The binder covers a mixed surface on the molybdate transport system regulatory protein from Seleniivibrio: a loop with exposed backbone, hydrophobic side chains on nearby strands, and several charged residues. The designs are a ranked series of variants of an 86-residue minibinder. All structures and binding outcomes here are computed predictions, not measurements.

Target sequence: MNVLEAKILHYRTSGQIIICELDTFGENATAVLLDSPSELKYIFEGNTVNMLFKETEVIIATGEIGQLSLNNRFPARITAMEKGEIFTSLALDFGTGIESVITTKSVERLGLAVGTEVTALIKANEIAIGRRD

Starting binder, the first running best: GDQPRYARLFLEIFARLSPVDKGVFVKRTYRMAFPPRAAREIDRDVERAAGGDSDRAARFVLERYPGVFASPRAQRFLLAVEDELQ

Predicted starting complex, target first:
């Protein structure tokens, strides 16, 4: 599980949907929360929270990326790889460390290695927000 | 439902995986079934119970979190991994 410190810049609600804009290690991020009224108590501008997202929801792209519907794009560098027959775990650095788990076939297809510059992509609705305590 | 079928499939796949893939496979199986906050709590429980041992982690998930195998997302993941092993 990736857990990143982030600061809430803005938020808005639309029905049962909360849309948060955050700053995390100098990157802008968006989280879309569903059916979480208890989170409203600590979701306010200027508050420092945790962003939580599964390493399996971190998409890896190489090269130039066109226009995408994905809200979260973190330019990063691969710092470590643990390669299995089916799965590969990647350690990424963009000012803080995050993990991605992709198929080993994808690693081979994309030509990924330690030191490769990549873009980490995460959907806004795959990010949860939590208290830092 | 099909929970016992998918619990058996989980064990069958686990037995065929390399040591590196075993740890990822166990973790990804239960994380498919739960939102991130609940999955983080399960991560802590698995680490306390198994201490990084994949065999203990797999048994712990089967015994403590059998509801994983009723999750459609976990079931689809298990079928996808089974297909890769062919």

Q: Does the D43L variant weaken or strengthen association with the target?

A: It greatly weakens predicted association and is dropped. Binder D43, in helix 3, only grazes target M1, and the leucine variant cannot be placed reliably. So faint a contact does not explain the loss.

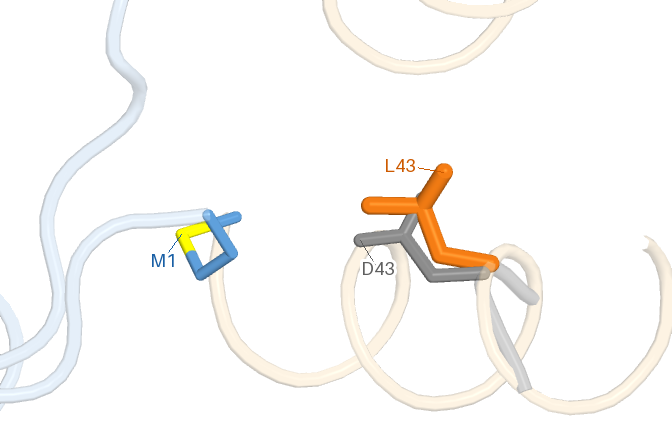
D43L laid onto the earlier pose near target M1, with the old side chain gray, the new one orange and the target blue. Dashes in these pictures mark polar contacts in a single prediction; the discussion ignores those that don't recur across predictions.

Q: If V20K/L85I were made, would binding suffer?

A: Yes, predicted binding would suffer, so neither replacement stays. Binder V20 in helix 2 rests against target E82 and G84, and binder L85 in helix 6 against target I86. The variant has no dependable pose, and either change could have disturbed this packing.

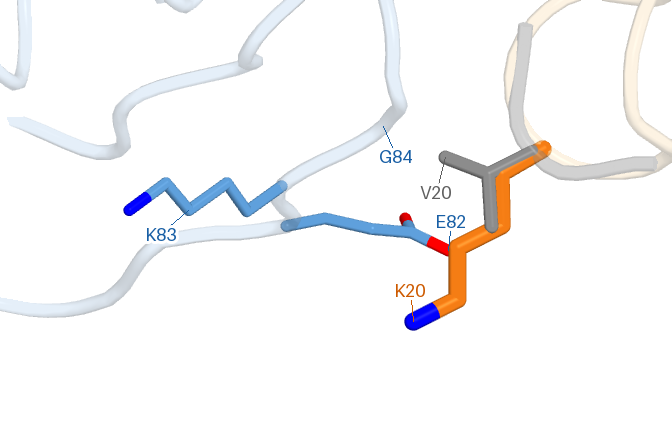
V20K beside target E82, K83 and G84.

Q: Which binds more tightly, the R40L variant or the running best?

A: The R40L variant, by a wide predicted margin, and it becomes the running best. In helix 3, the arginine lay against target M1 and V3, while the leucine touches M1. A compact, uncharged side chain probably suits this hydrophobic patch better.

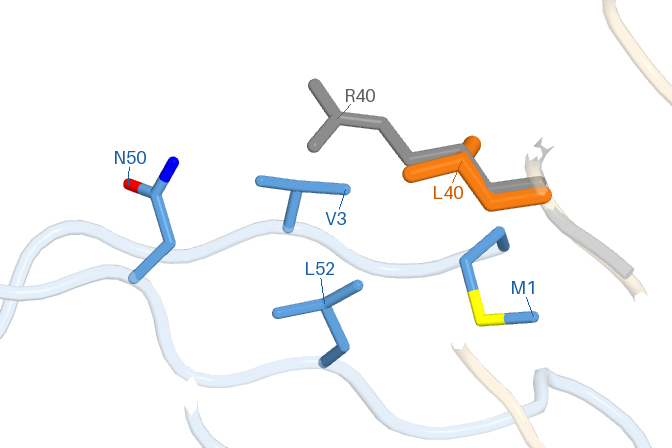
R40L with target M1, V3 and L52.

Q: How would D21P/R37F change the interaction?

A: It would weaken it sharply in the prediction, and the pair is discarded. Binder D21 in helix 2 hydrogen-bonds to the backbone of target E85, I86 and F87. Binder R37 in helix 3 forms a salt bridge with target E39 and hydrogen bonds with target Y42 and the I129 backbone. Neither new side chain can make those bonds, but no reliable pose emerges, and this step cannot separate their effects.

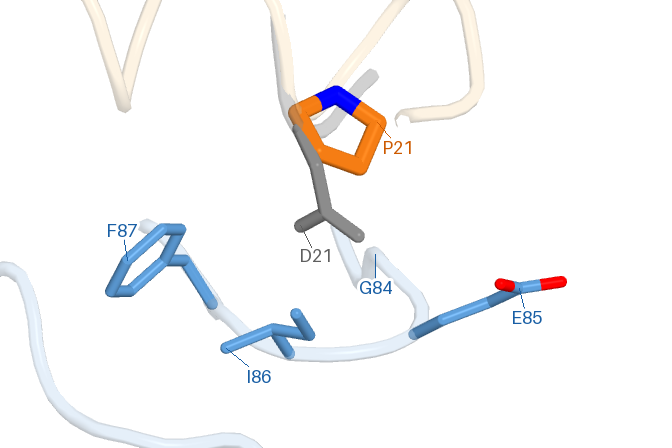
D21P laid onto the earlier pose, beside target G84 through F87.

Q: What happens to binding with D21V?

A: Computed binding gets much weaker, so D21 stays. The variant has no trustworthy pose. Valine cannot accept hydrogen bonds, which suggests that the aspartate's hold on the target loop backbone outweighs any repulsion from target E85.

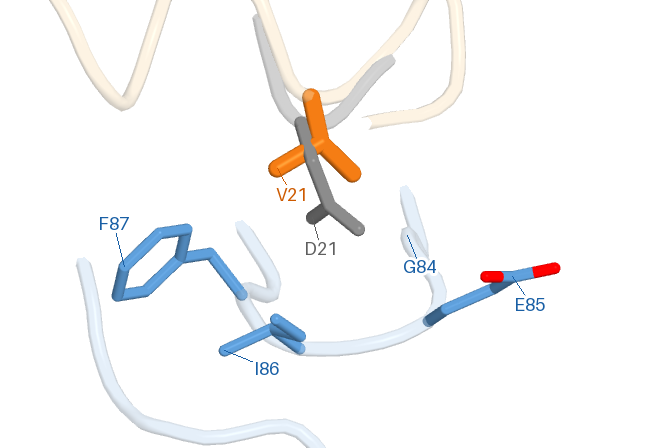
D21V laid onto the earlier pose, next to target E85, I86 and F87.

Q: Is it true that R37E/G67E would leave binding unaffected?

A: No, predicted binding would drop steeply, and the pair is rejected. Binder E37 loses the arginine's polar bonds and only brushes target L52 and I129, while binder R28 loses contact with target F87. Binder position 67, in helix 5, has no lasting target contact in either form. Repulsion between binder E37 and target E39 is plausible, though G67E may contribute.

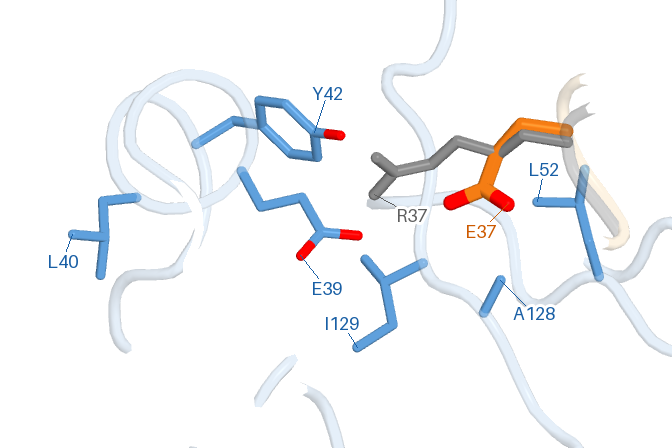
R37E among target E39, Y42, L52 and I129.

Q: Does D21W weaken or strengthen the association?

A: It severely weakens the modelled association and is set aside. No convincing pose is found. Like valine, tryptophan cannot reproduce the aspartate's bonds to the target loop, and bulk appears to be no substitute.

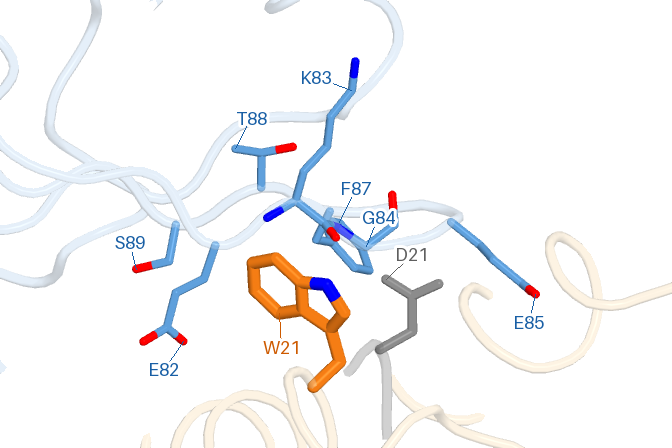
D21W beside target E82, G84, E85 and F87.

Q: If D43F/F77L were made, would binding suffer?

A: Yes, it is predicted to suffer heavily, so the running best stands. Binder F77 in helix 6 lies against target F87, while binder D43 skims target M1. Losing the aromatic pairing may matter, but a hydrophobic residue at 43 was already costly alone, and the uncertain pose cannot settle the cause.

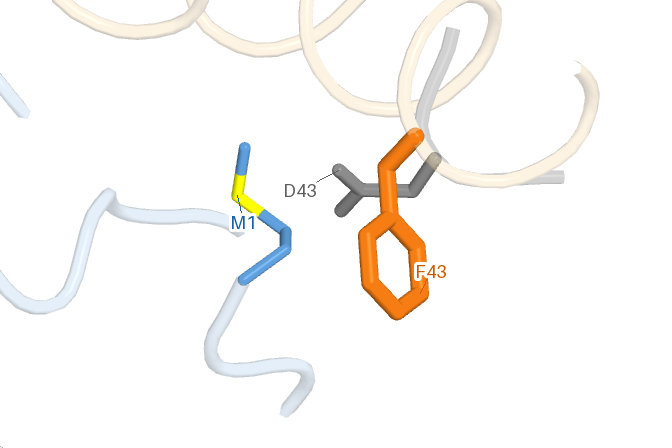
D43F near target M1.

Q: Compare the V24I variant with the running best: which binds more tightly?

A: The V24I variant is predicted to, and this replacement joins R40L. Both side chains reach from helix 2 to target F87. Isoleucine's extra carbon probably fills the space beside the ring more fully.

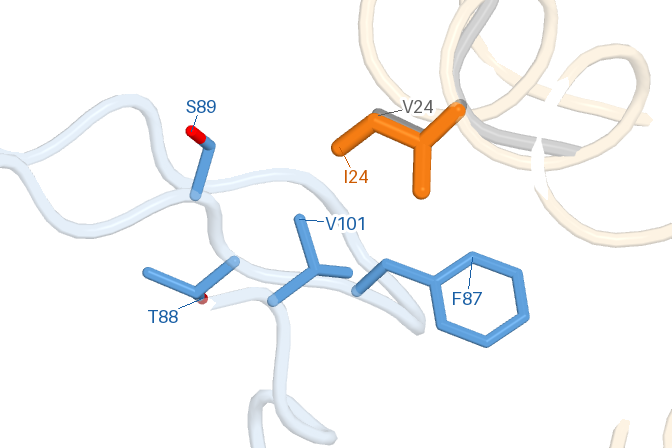
V24I with target F87 and V101.

Q: How would I24V/F34V change the interaction?

A: It would greatly weaken the predicted interaction and is not kept. Binder V24 still meets target F87, and binder loop residue 34 keeps its backbone hydrogen bond to target K54. However, binder S18 and R31 stop packing against target E85 and K54, respectively. Undoing the previous gain likely explains part of the loss, and a branched valine may also strain the loop.

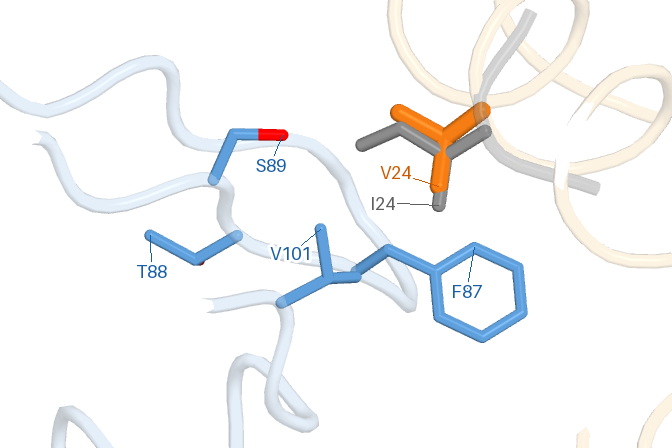
I24V with target F87 and V101.

Q: What happens to binding if we go with I24F?

A: Predicted binding is roughly unchanged, so I24 remains. Phenylalanine keeps the contact with target F87 and also reaches target E82 and S89. Touching these polar neighbours apparently adds little.

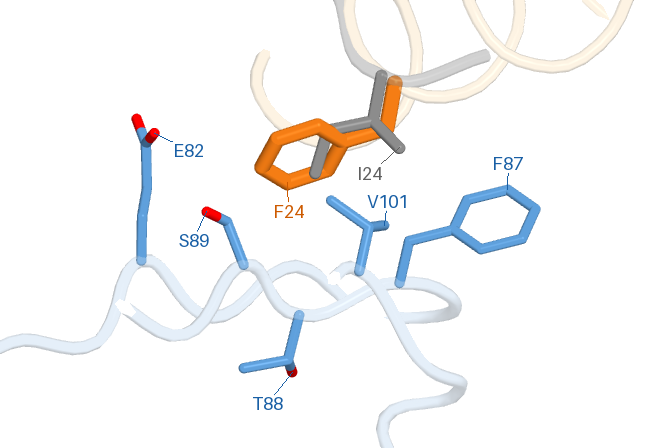
I24F among target E82, F87 and S89.

Q: Is it true that R31F would leave binding unaffected?

A: No, computed binding would drop, and the replacement is left out. At this helix 2 position, phenylalanine retains the packing against target M1 and K54 and the backbone hydrogen bond to K54. It touches target E55 without the arginine's salt bridge, which binder K27 now supplies. A large nonpolar ring may sit poorly between these charged target residues.

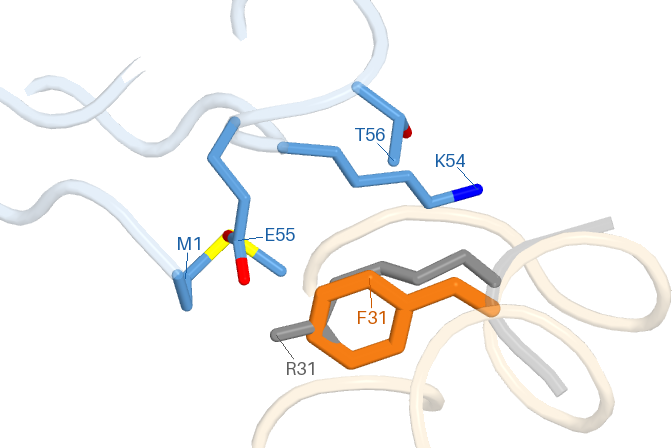
R31F beside target M1, K54 and E55.

Q: Does R28L/R31H weaken or strengthen the association?

A: It strengthens predicted association, and both replacements enter the running best. Binder L28 in helix 2 keeps the contacts with target T56 and F87 and adds V101. Binder H31 holds on to target M1 and K54, while binder K27 takes over the salt bridge to target E55. Binder V20 and R37 also gain contact with target K83 and L52, respectively. Leucine plausibly suits the hydrophobic surface, but neither replacement can be credited alone.

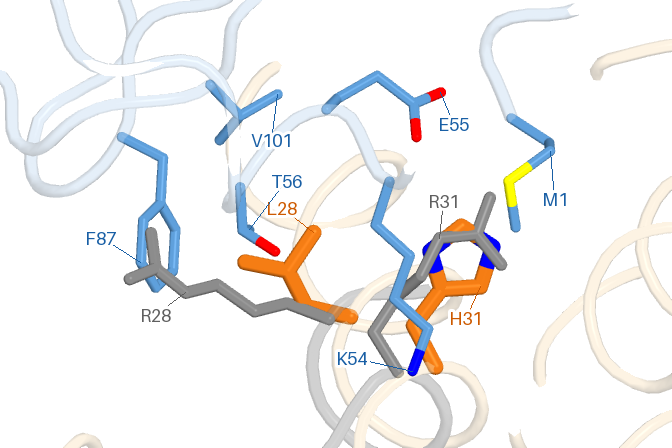
R28L/R31H with target M1, K54, E55, T56, F87 and V101.

Q: If P36E/R37F were made, would binding suffer?

A: No, it is expected to hold steady, and the running best stays. In helix 3, binder E36 keeps target M1, L52 and A128, loses K54, and approaches the like-charged target E126. Binder F37 trades the arginine's polar bonds for wider packing, against target L52, A128, I129 and G130. Gains and losses may cancel. This tolerance also points to D21P as the main problem in the earlier pairing with R37F.

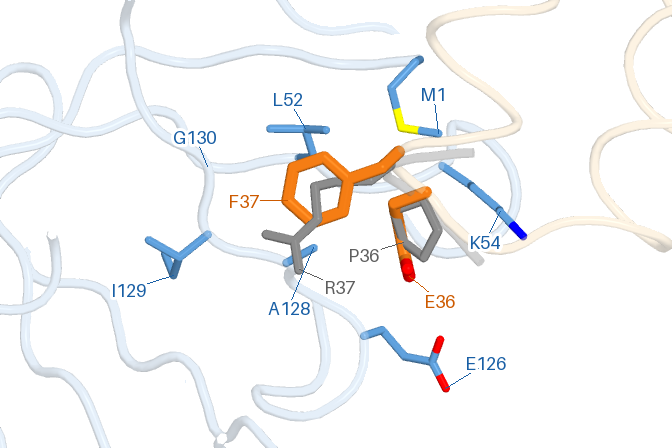
P36E/R37F with target L52, E126, A128, I129 and G130.

Q: Which binds more tightly, the P36V variant or the running best?

A: Neither; they look equivalent in the prediction, and P36 is retained. Valine meets the same target residues, M1, L52, K54 and A128, although binder R37 slips off L52. Proline's ring seems dispensable here.

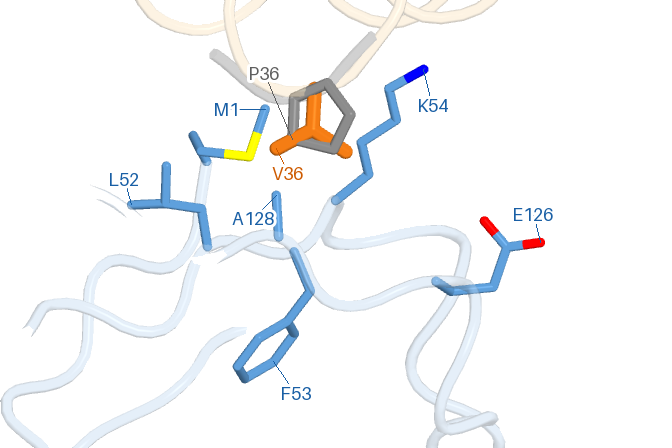
P36V among target M1, L52, K54 and A128.

Q: How would F34S change the interaction?

A: It likely wouldn't change predicted binding, and it is not adopted. The hydrogen bond to target K54 uses the binder's backbone and survives, though binder P36 and R37 lose contact with target K54 and L52, respectively. The aromatic ring appears unnecessary, so any earlier cost of valine here may reflect its shape.

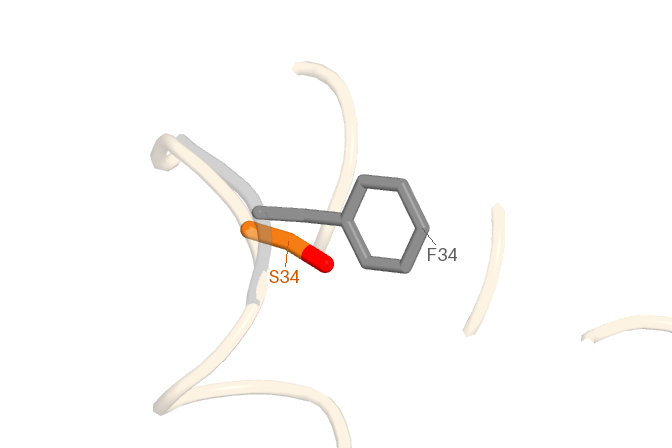
F34S, with no target residue close enough to draw.

The best design overall carries V24I/R28L/R31H/R40L and is predicted to bind far better than the start, in a confidently modelled pose.

Final sequence: GDQPRYARLFLEIFARLSPVDKGIFVKLTYHMAFPPRAALEIDRDVERAAGGDSDRAARFVLERYPGVFASPRAQRFLLAVEDELQ

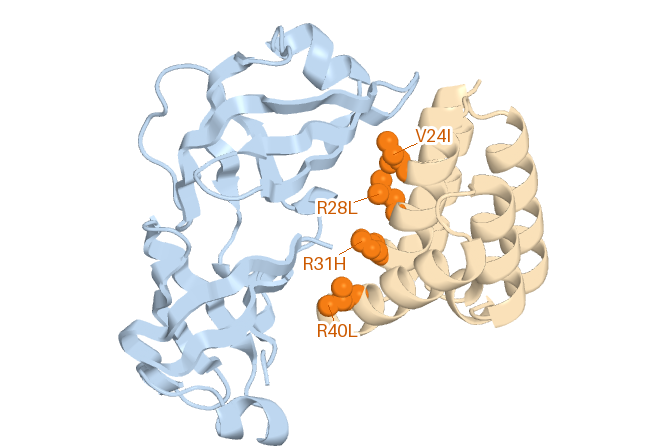
The final complex, with the target pale blue, the binder pale orange and side chains that differ from the start as orange spheres.

The predictions favor an aspartate at binder position 21, bonded to the backbone of target E85 through F87. Around target F87 and V101 they favor hydrophobic packing: isoleucine or phenylalanine at binder position 24, and leucine at 28, tested only together with histidine at 31. Binder L40 suits the patch formed by target M1, V3 and L52. Binder F77 and L85 add packing against target F87 and I86, while binder K27, R37 and E84 pair with target E55, E39 and K105.

Binder positions 34, 36 and 37 allow some variation. The predictions disfavor hydrophobic replacements for binder D21 or D43 and phenylalanine at 31. On the less certain evidence of paired replacements, they also argue against glutamate at 37, valine at 34 and V20K/L85I.